Scientist: The target is a toxin from Hymenobacter crusticola, possibly a single domain of it: MRMRPEPIAYKLVSGDERRKNRTALSELDIAAADRAKYILRLTAYDYYVGPDPDTFNYPPPGEGPIWVFGTIVKGLEVYIKLQIGAYGAPPVCLSFHVAERTMTYPFRS

The starting minibinder is: DKYIYKIQNSPRMKYLKRFVLFLFSVIDDDDDVLSPTTRSALNSYFSLLTIQVIYLKKKKKKKQ

Structure prediction before any mutation:
């Protein structure tokens, strides 16, 4: 059975963040493919922090700024870190895991 | 905020969400290369999302 392609690329990050991303699917009881539908439901009111334009010390040209959002998945608050908008490349999800601290949302009431 | 509500409920925003989800529902291929059309639709969607965040940041600055 072929796996359906993901609309958003997912990359490994720091070791601790990699661990949290790895365990998130079982913690949330979702399939890997379900992550995209939650990401595509984000609104501007789900914004937490960003953009983070650290392109000088980071990987090759073509990687865009980093934006962080939060949303509720299966009743749990989920931390979503996205790298968006560089050179026509698709967005990259760097983090998708249960938030370890309550997130703040600057544009929610 | 009426501007955010208009964008979130706009025909373009609804179309982009549905179009991207439809493309992935009918593509049965393990190829890692996204089509130019799919890539463009994703970029358009996230551009609309981030523009709204930038708008809200500017609005908050004016209130300060």
């Amino acid at each position: 059975m072929r796996m359906r392609p993901e609309p958003i690329a997912y990359k490994l990050v720091s070791g601790d963040e990699r661990r949290k991303n790895r365990t998130a699917l079982s913690e949330l009881d979702i399939a890997a493919a379900d992550r995209a539908k939650y990401i595509l439901r984000l609104t501007a009111y789900d914004y937490y922090v960003g953009p983070d334009p650290d392109t000088f010390n980071y990987p090759p040209p073509g990687e865009g700024p980093i934006w962080v959002f939060g949303t509720i998945v299966k009743g749990l608050e989920v931390y979503i870190k996205l790298q968006i908008g560089a050179y026509g490349a698709p967005p990259v999800c760097l983090s998708f895991h249960v938030a370890e601290r309550t997130m703040t949302y600057p544009f929610r009431s | 905020d009426k501007y955010i509500y208009k964008i979130q409920n706009s025909p373009r925003m609804k179309y982009l969400k549905r179009f991207v989800l439809f493309l992935f529902s009918v593509i049965d291929d393990d190829d890692d290369v996204l089509s130019p059309t799919t890539r463009s639709a994703l970029n358009s969607y996230f551009s609309l999302l981030t523009i709204q965040v930038i708008y809200l940041k500017k609005k908050k600055k004016k209130k300060q």

Colleague: All structures and binding changes here are computed predictions, unconfirmed by measurement.

Scientist: Binder T50 rests on target W67, while K57 touches target F107 and hydrogen-bonds to Y47 and the G50 backbone. Does T50->V/K57->Q strengthen the binder's hold?

Colleague: No, predicted binding stays roughly level, so the starting design remains the parent sequence. V50 keeps target W67 and adds I84. Q57 retains both hydrogen bonds, suggesting the positive charge is dispensable.

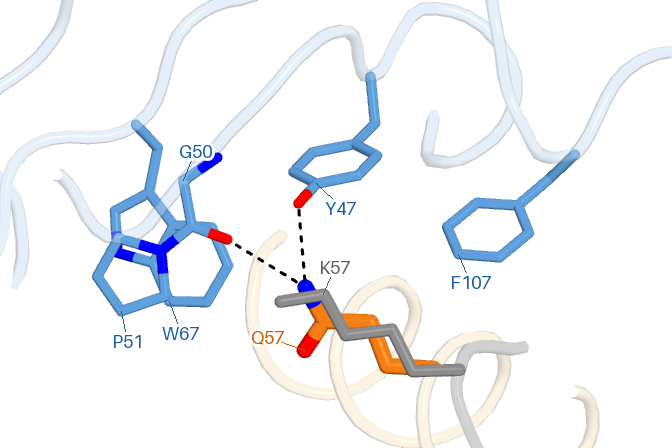
Binder K57->Q, old side chain gray and new orange, with target Y47, G50, W67 and F107 in blue. Each close-up shows one of several predicted models, with close polar atoms joined by dashes; a bond that most other predictions lack is treated as absent in the text.

Scientist: Binder K17 grazes target L40, D28's backbone hydrogen-bonds to target R2, and K60 meets target F107. Does K17->R/D28->W/K60->R improve recognition?

Colleague: No, modelled recognition is unaffected, and the parent sequence stays. R17 bonds to the target's L40 backbone, W28 trades target R2 for A33, and R60 keeps F107. Gains and losses may cancel.

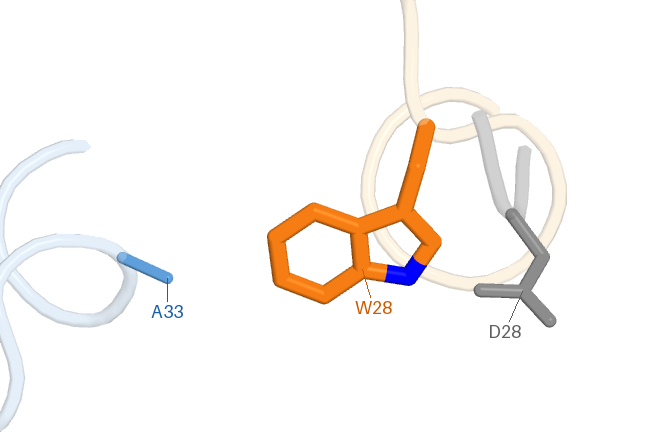
Binder D28->W near target A33, with the old binder overlaid on the new pose.

Scientist: In the binder's third helix, N43 skims target loop G88 to P91, and L49 nestles against target L42, T43 and F69. Does N43->D/L49->F make the association less stable?

Colleague: Yes, it is predicted to be far less stable, so both swaps are dropped. No reliable pose emerges. Phenylalanine may crowd the leucine's site, or aspartate may be costly to shield from water.

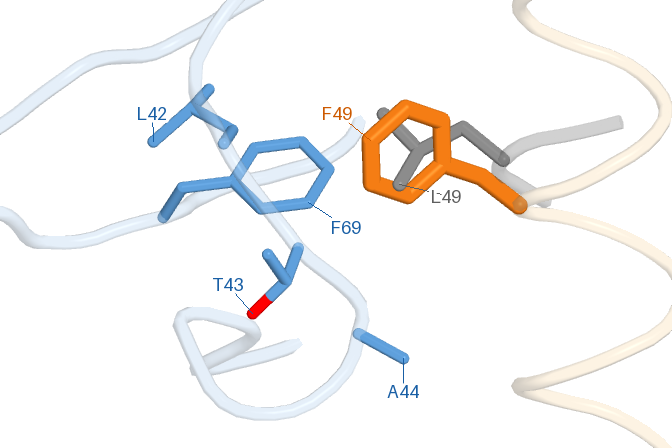
Binder L49->F among target L42, T43, A44 and F69.

Scientist: Binder loop residue I27 contacts target P5, and N43 again borders the target's loop. Is I27->V/N43->S a gain-of-affinity pair?

Colleague: No, computed affinity is about unchanged, and neither is kept. The shorter V27 loses steady contact while S43 meets target G88, probably an exchange of minor contacts.

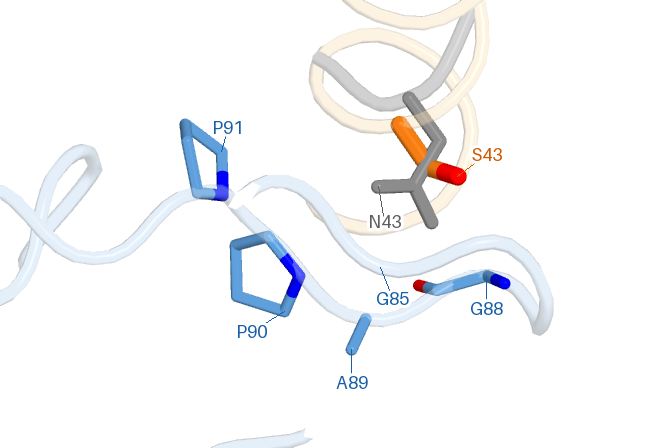
Binder N43->S beside target G85 and G88 to P91.

Scientist: A turn along from N43, binder F46 sits among target I8, I39, L40, L82, I84 and P91. Is binding preserved with N43->R/F46->Y?

Colleague: Preserved and improved, in the prediction, making this the parent sequence. The pose shifts. R43 lies against target I84 and P91 and hydrogen-bonds to the A89 backbone, while Y46 contacts target M1, L82, Q83, I84, P91 and V92. Arginine's reach and tyrosine's polar tip may suit this loop and its neighboring strands, though neither swap can be credited separately.

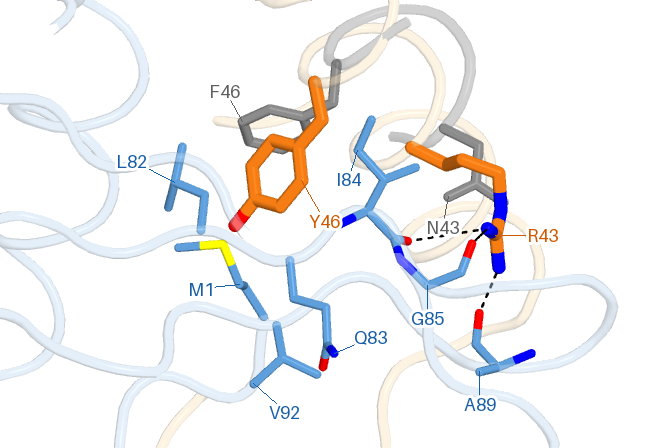
Binder F46->Y/N43->R with target M1, L82, Q83, I84, A89 and V92.

Scientist: Binder F24 now touches target M1, L34 brushes target R2, and L56 fits against target A44, Y45 and F107. Does F24->L/L34->P/L56->W strengthen the hold?

Colleague: No, predicted binding gets much weaker, and the parent sequence stands. Without a trustworthy pose, the causes are guesses: tryptophan may be too bulky, or proline may distort the binder's loop.

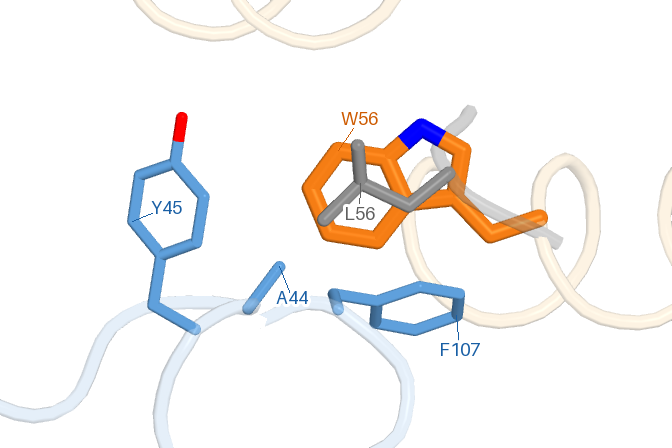
Binder L56->W beside target A44, Y45 and F107.

Scientist: With binder F24, L49 and L56 making those same contacts, does F24->Y/L49->F/L56->Y confer improved recognition?

Colleague: No, computed recognition worsens sharply, and the variant is discarded. Its placement is uncertain, but two rigid rings may not fit where the helix's leucines meet the target.

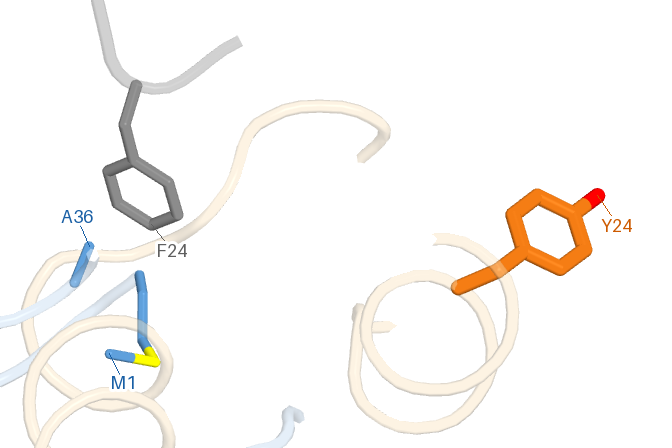
Binder F24->Y near target M1 and A36, overlaid on the parent's pose.

Scientist: Binder Q8, in the first helix, touches target T43, L34 grazes target R2, and Y46 lies against the strands around target L82 and V92. Does Q8->R/L34->I/Y46->H destabilize the association?

Colleague: Yes, modelled stability falls steeply, so nothing carries forward. There is no dependable structure, though the smaller, more polar histidine plausibly covers that hydrophobic patch poorly. The other swaps may contribute.

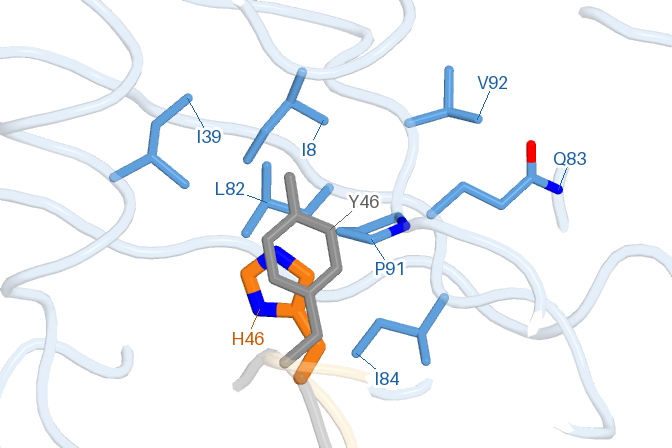
Binder Y46->H among target L82, Q83, I84, P91 and V92.

Scientist: Binder I54 leans on target W67, with L34 still near target R2 and L49 against target L42, T43 and F69. Does L34->R/L49->Y/I54->L bring a gain in affinity?

Colleague: No, it greatly reduces predicted affinity and is set aside. No clear pose is available, but another ring at position 49 again suggests crowding.

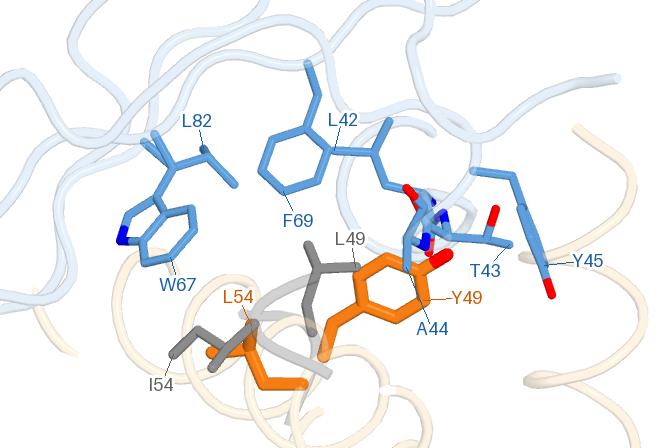
Binder L49->Y/I54->L near target L42, T43, W67 and F69, overlaid on the parent's pose.

Scientist: Binder loop residue D31 only skims target R2, and L49 occupies its usual site. Is binding preserved with D31->N/L49->T?

Colleague: No, it's predicted to be heavily reduced, leaving the parent sequence in place. The pose is unresolved. Small, polar threonine may underfill the site and weaken the helix, so position 49 seems to need leucine's size and shape.

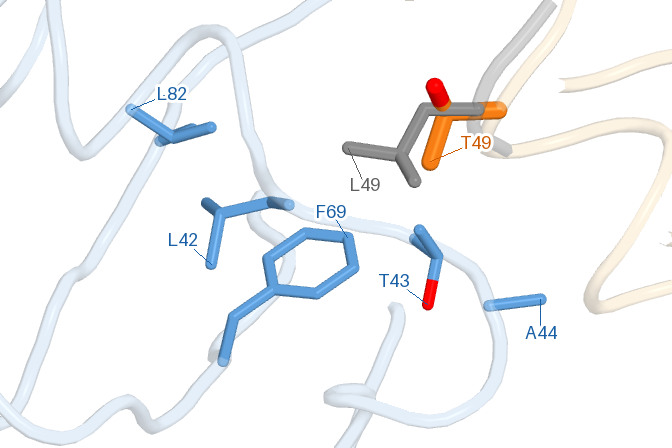
Binder L49->T with target L42, T43, A44, F69 and L82.

Scientist: The binder's Y45 lies on target I39 and L40, hydrogen-bonding to their backbones and that of L42. Binder T50 now touches target W67 and I84. Does Y45->F/T50->I strengthen the hold?

Colleague: Yes, modelled binding strengthens, and this becomes the parent sequence. Both residues keep their packing partners, although F45 gives up the hydrogen bonds. Those bonds may barely repay burying a hydroxyl, and isoleucine may suit its nonpolar neighbors. Valine at 50 brings no gain in the first round, so removing polarity there may not suffice.

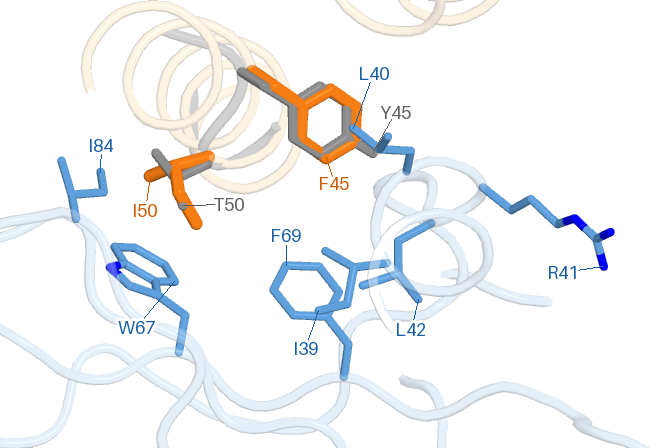
Binder Y45->F/T50->I with target I39, L40, L42, W67 and I84.

Scientist: Binder Q8 still contacts target T43, and L34 now rests on target I8. Does Q8->F/L34->W improve recognition?

Colleague: No, predicted recognition worsens, so both are dropped. F8 keeps target T43, W34 moves to target A9, and binder F24 also loses target I8. The large indole may disturb local packing, despite a new hydrogen bond from binder K60 to the target's P106 backbone.

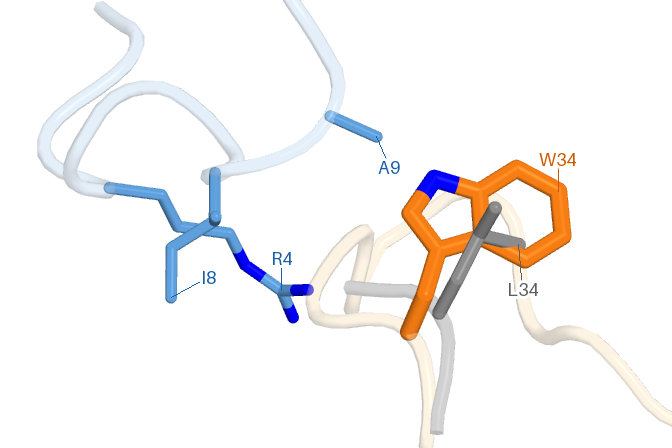
Binder L34->W near target R4, I8 and A9.

Scientist: Binder V53 tucks among target A44, Y47, W67 and F69, with L56 against target A44, Y45 and F107. Does V53->Q/L56->F make the association less stable?

Colleague: Yes, far less stable in the model, and the parent sequence stays. No credible pose results. Glutamine may bury an unpaired amide among aromatic rings, and phenylalanine may overfill the space at 56.

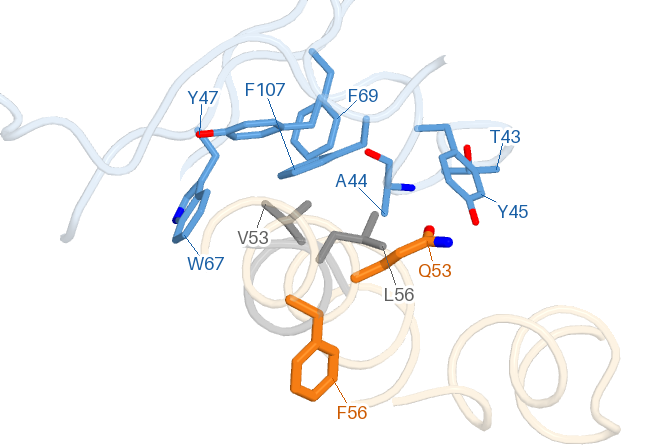
Binder V53->Q/L56->F near target A44, Y45, Y47, W67, F69 and F107, overlaid on the parent's pose.

Scientist: Binder Q8 meets target T43, V20 in the second helix touches target L40, and D28 now lacks a steady partner. Is Q8->E/V20->I/D28->Q a gain-of-affinity combination?

Colleague: Yes, predicted affinity improves, and all three enter the parent sequence. E8 only grazes target T43, I20 stays on target L40, and Q28 reaches target A33. Isoleucine may pack more fully, but the contacts don't clearly explain the gain, since W28 also reaches A33 in a neutral round.

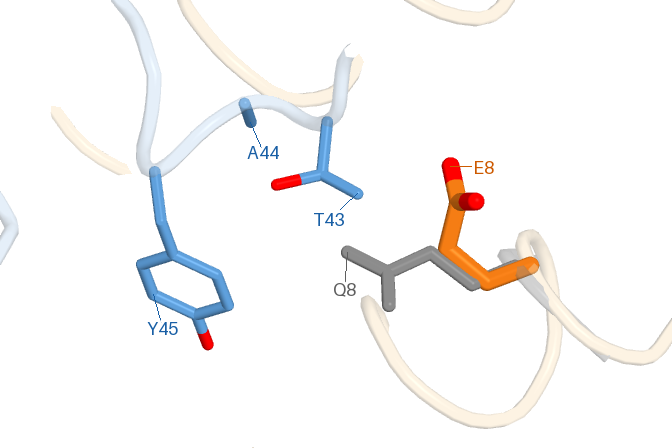
Binder Q8->E beside target T43, A44 and Y45.

Scientist: Binder L34 now brushes target P91, and K57 retains its contacts with target Y47, G50 and F107. Is binding preserved with L34->V/K57->M?

Colleague: Yes, essentially preserved in the prediction, with no change of parent sequence. V34 skims target E6 to I8. M57 loses the hydrogen bonds but still lies against target Y47 and F107, suggesting that packing is enough there.

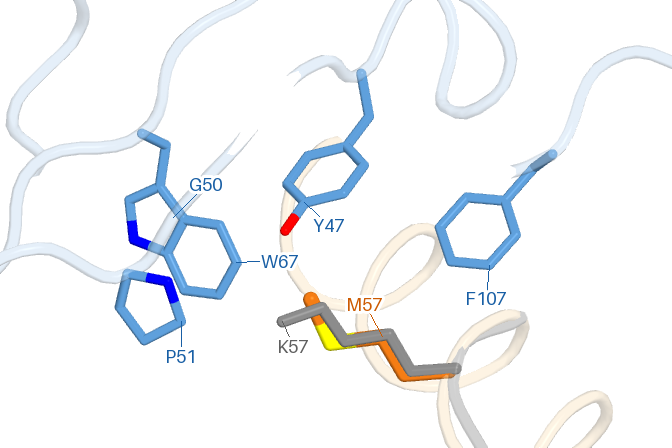
Binder K57->M with target Y47, G50, W67 and F107.

Scientist: Binder R39, early in the third helix, lies across target P90 and P91, with L34 just reaching the latter. Does L34->V/R39->A strengthen the hold?

Colleague: No, expected binding stays about where it is, and neither swap is adopted. V34 has no consistent contact and A39 keeps only target P91, so the long arginine probably adds little.

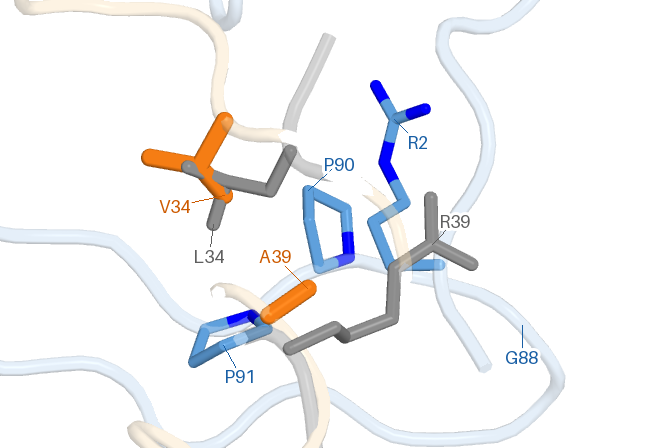
Binder R39->A/L34->V near target R2, G88, P90 and P91.

Scientist: Which design is best overall?

Colleague: The one carrying Q8->E/V20->I/D28->Q/N43->R/Y45->F/F46->Y/T50->I. It has a confidently modelled interface and is predicted to bind far better than the start: DKYIYKIENSPRMKYLKRFILFLFSVIQDDDDVLSPTTRSALRSFYSLLIIQVIYLKKKKKKKQ

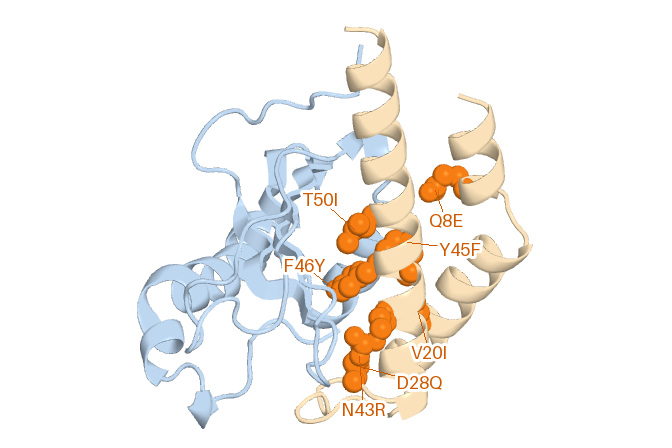
The final complex, target pale blue and binder pale orange, with side chains changed from the start as orange spheres.

Scientist: What does this target want from a binder?

Colleague: The predictions favor a largely hydrophobic face on the third helix: F45 on target I39 and L40, L49 on target L42, T43 and F69, I50, V53 and I54 around target W67, and L56 against target A44, Y45 and F107. They also favor a long hydrogen-bond donor at 43 together with tyrosine at 46, near target I84 and P91. From the second helix, I20 and L21 help cover target L40.

Binder positions 39 and 57 appear more forgiving, tolerating alanine at the former and glutamine or methionine at the latter. The predictions argue against aromatics at 49 or 56, threonine at 49, glutamine at 53 and histidine at 46. Each appears only alongside other swaps, so the firmest advice is to keep the leucines at 49 and 56, where every replacement accompanies a large predicted loss.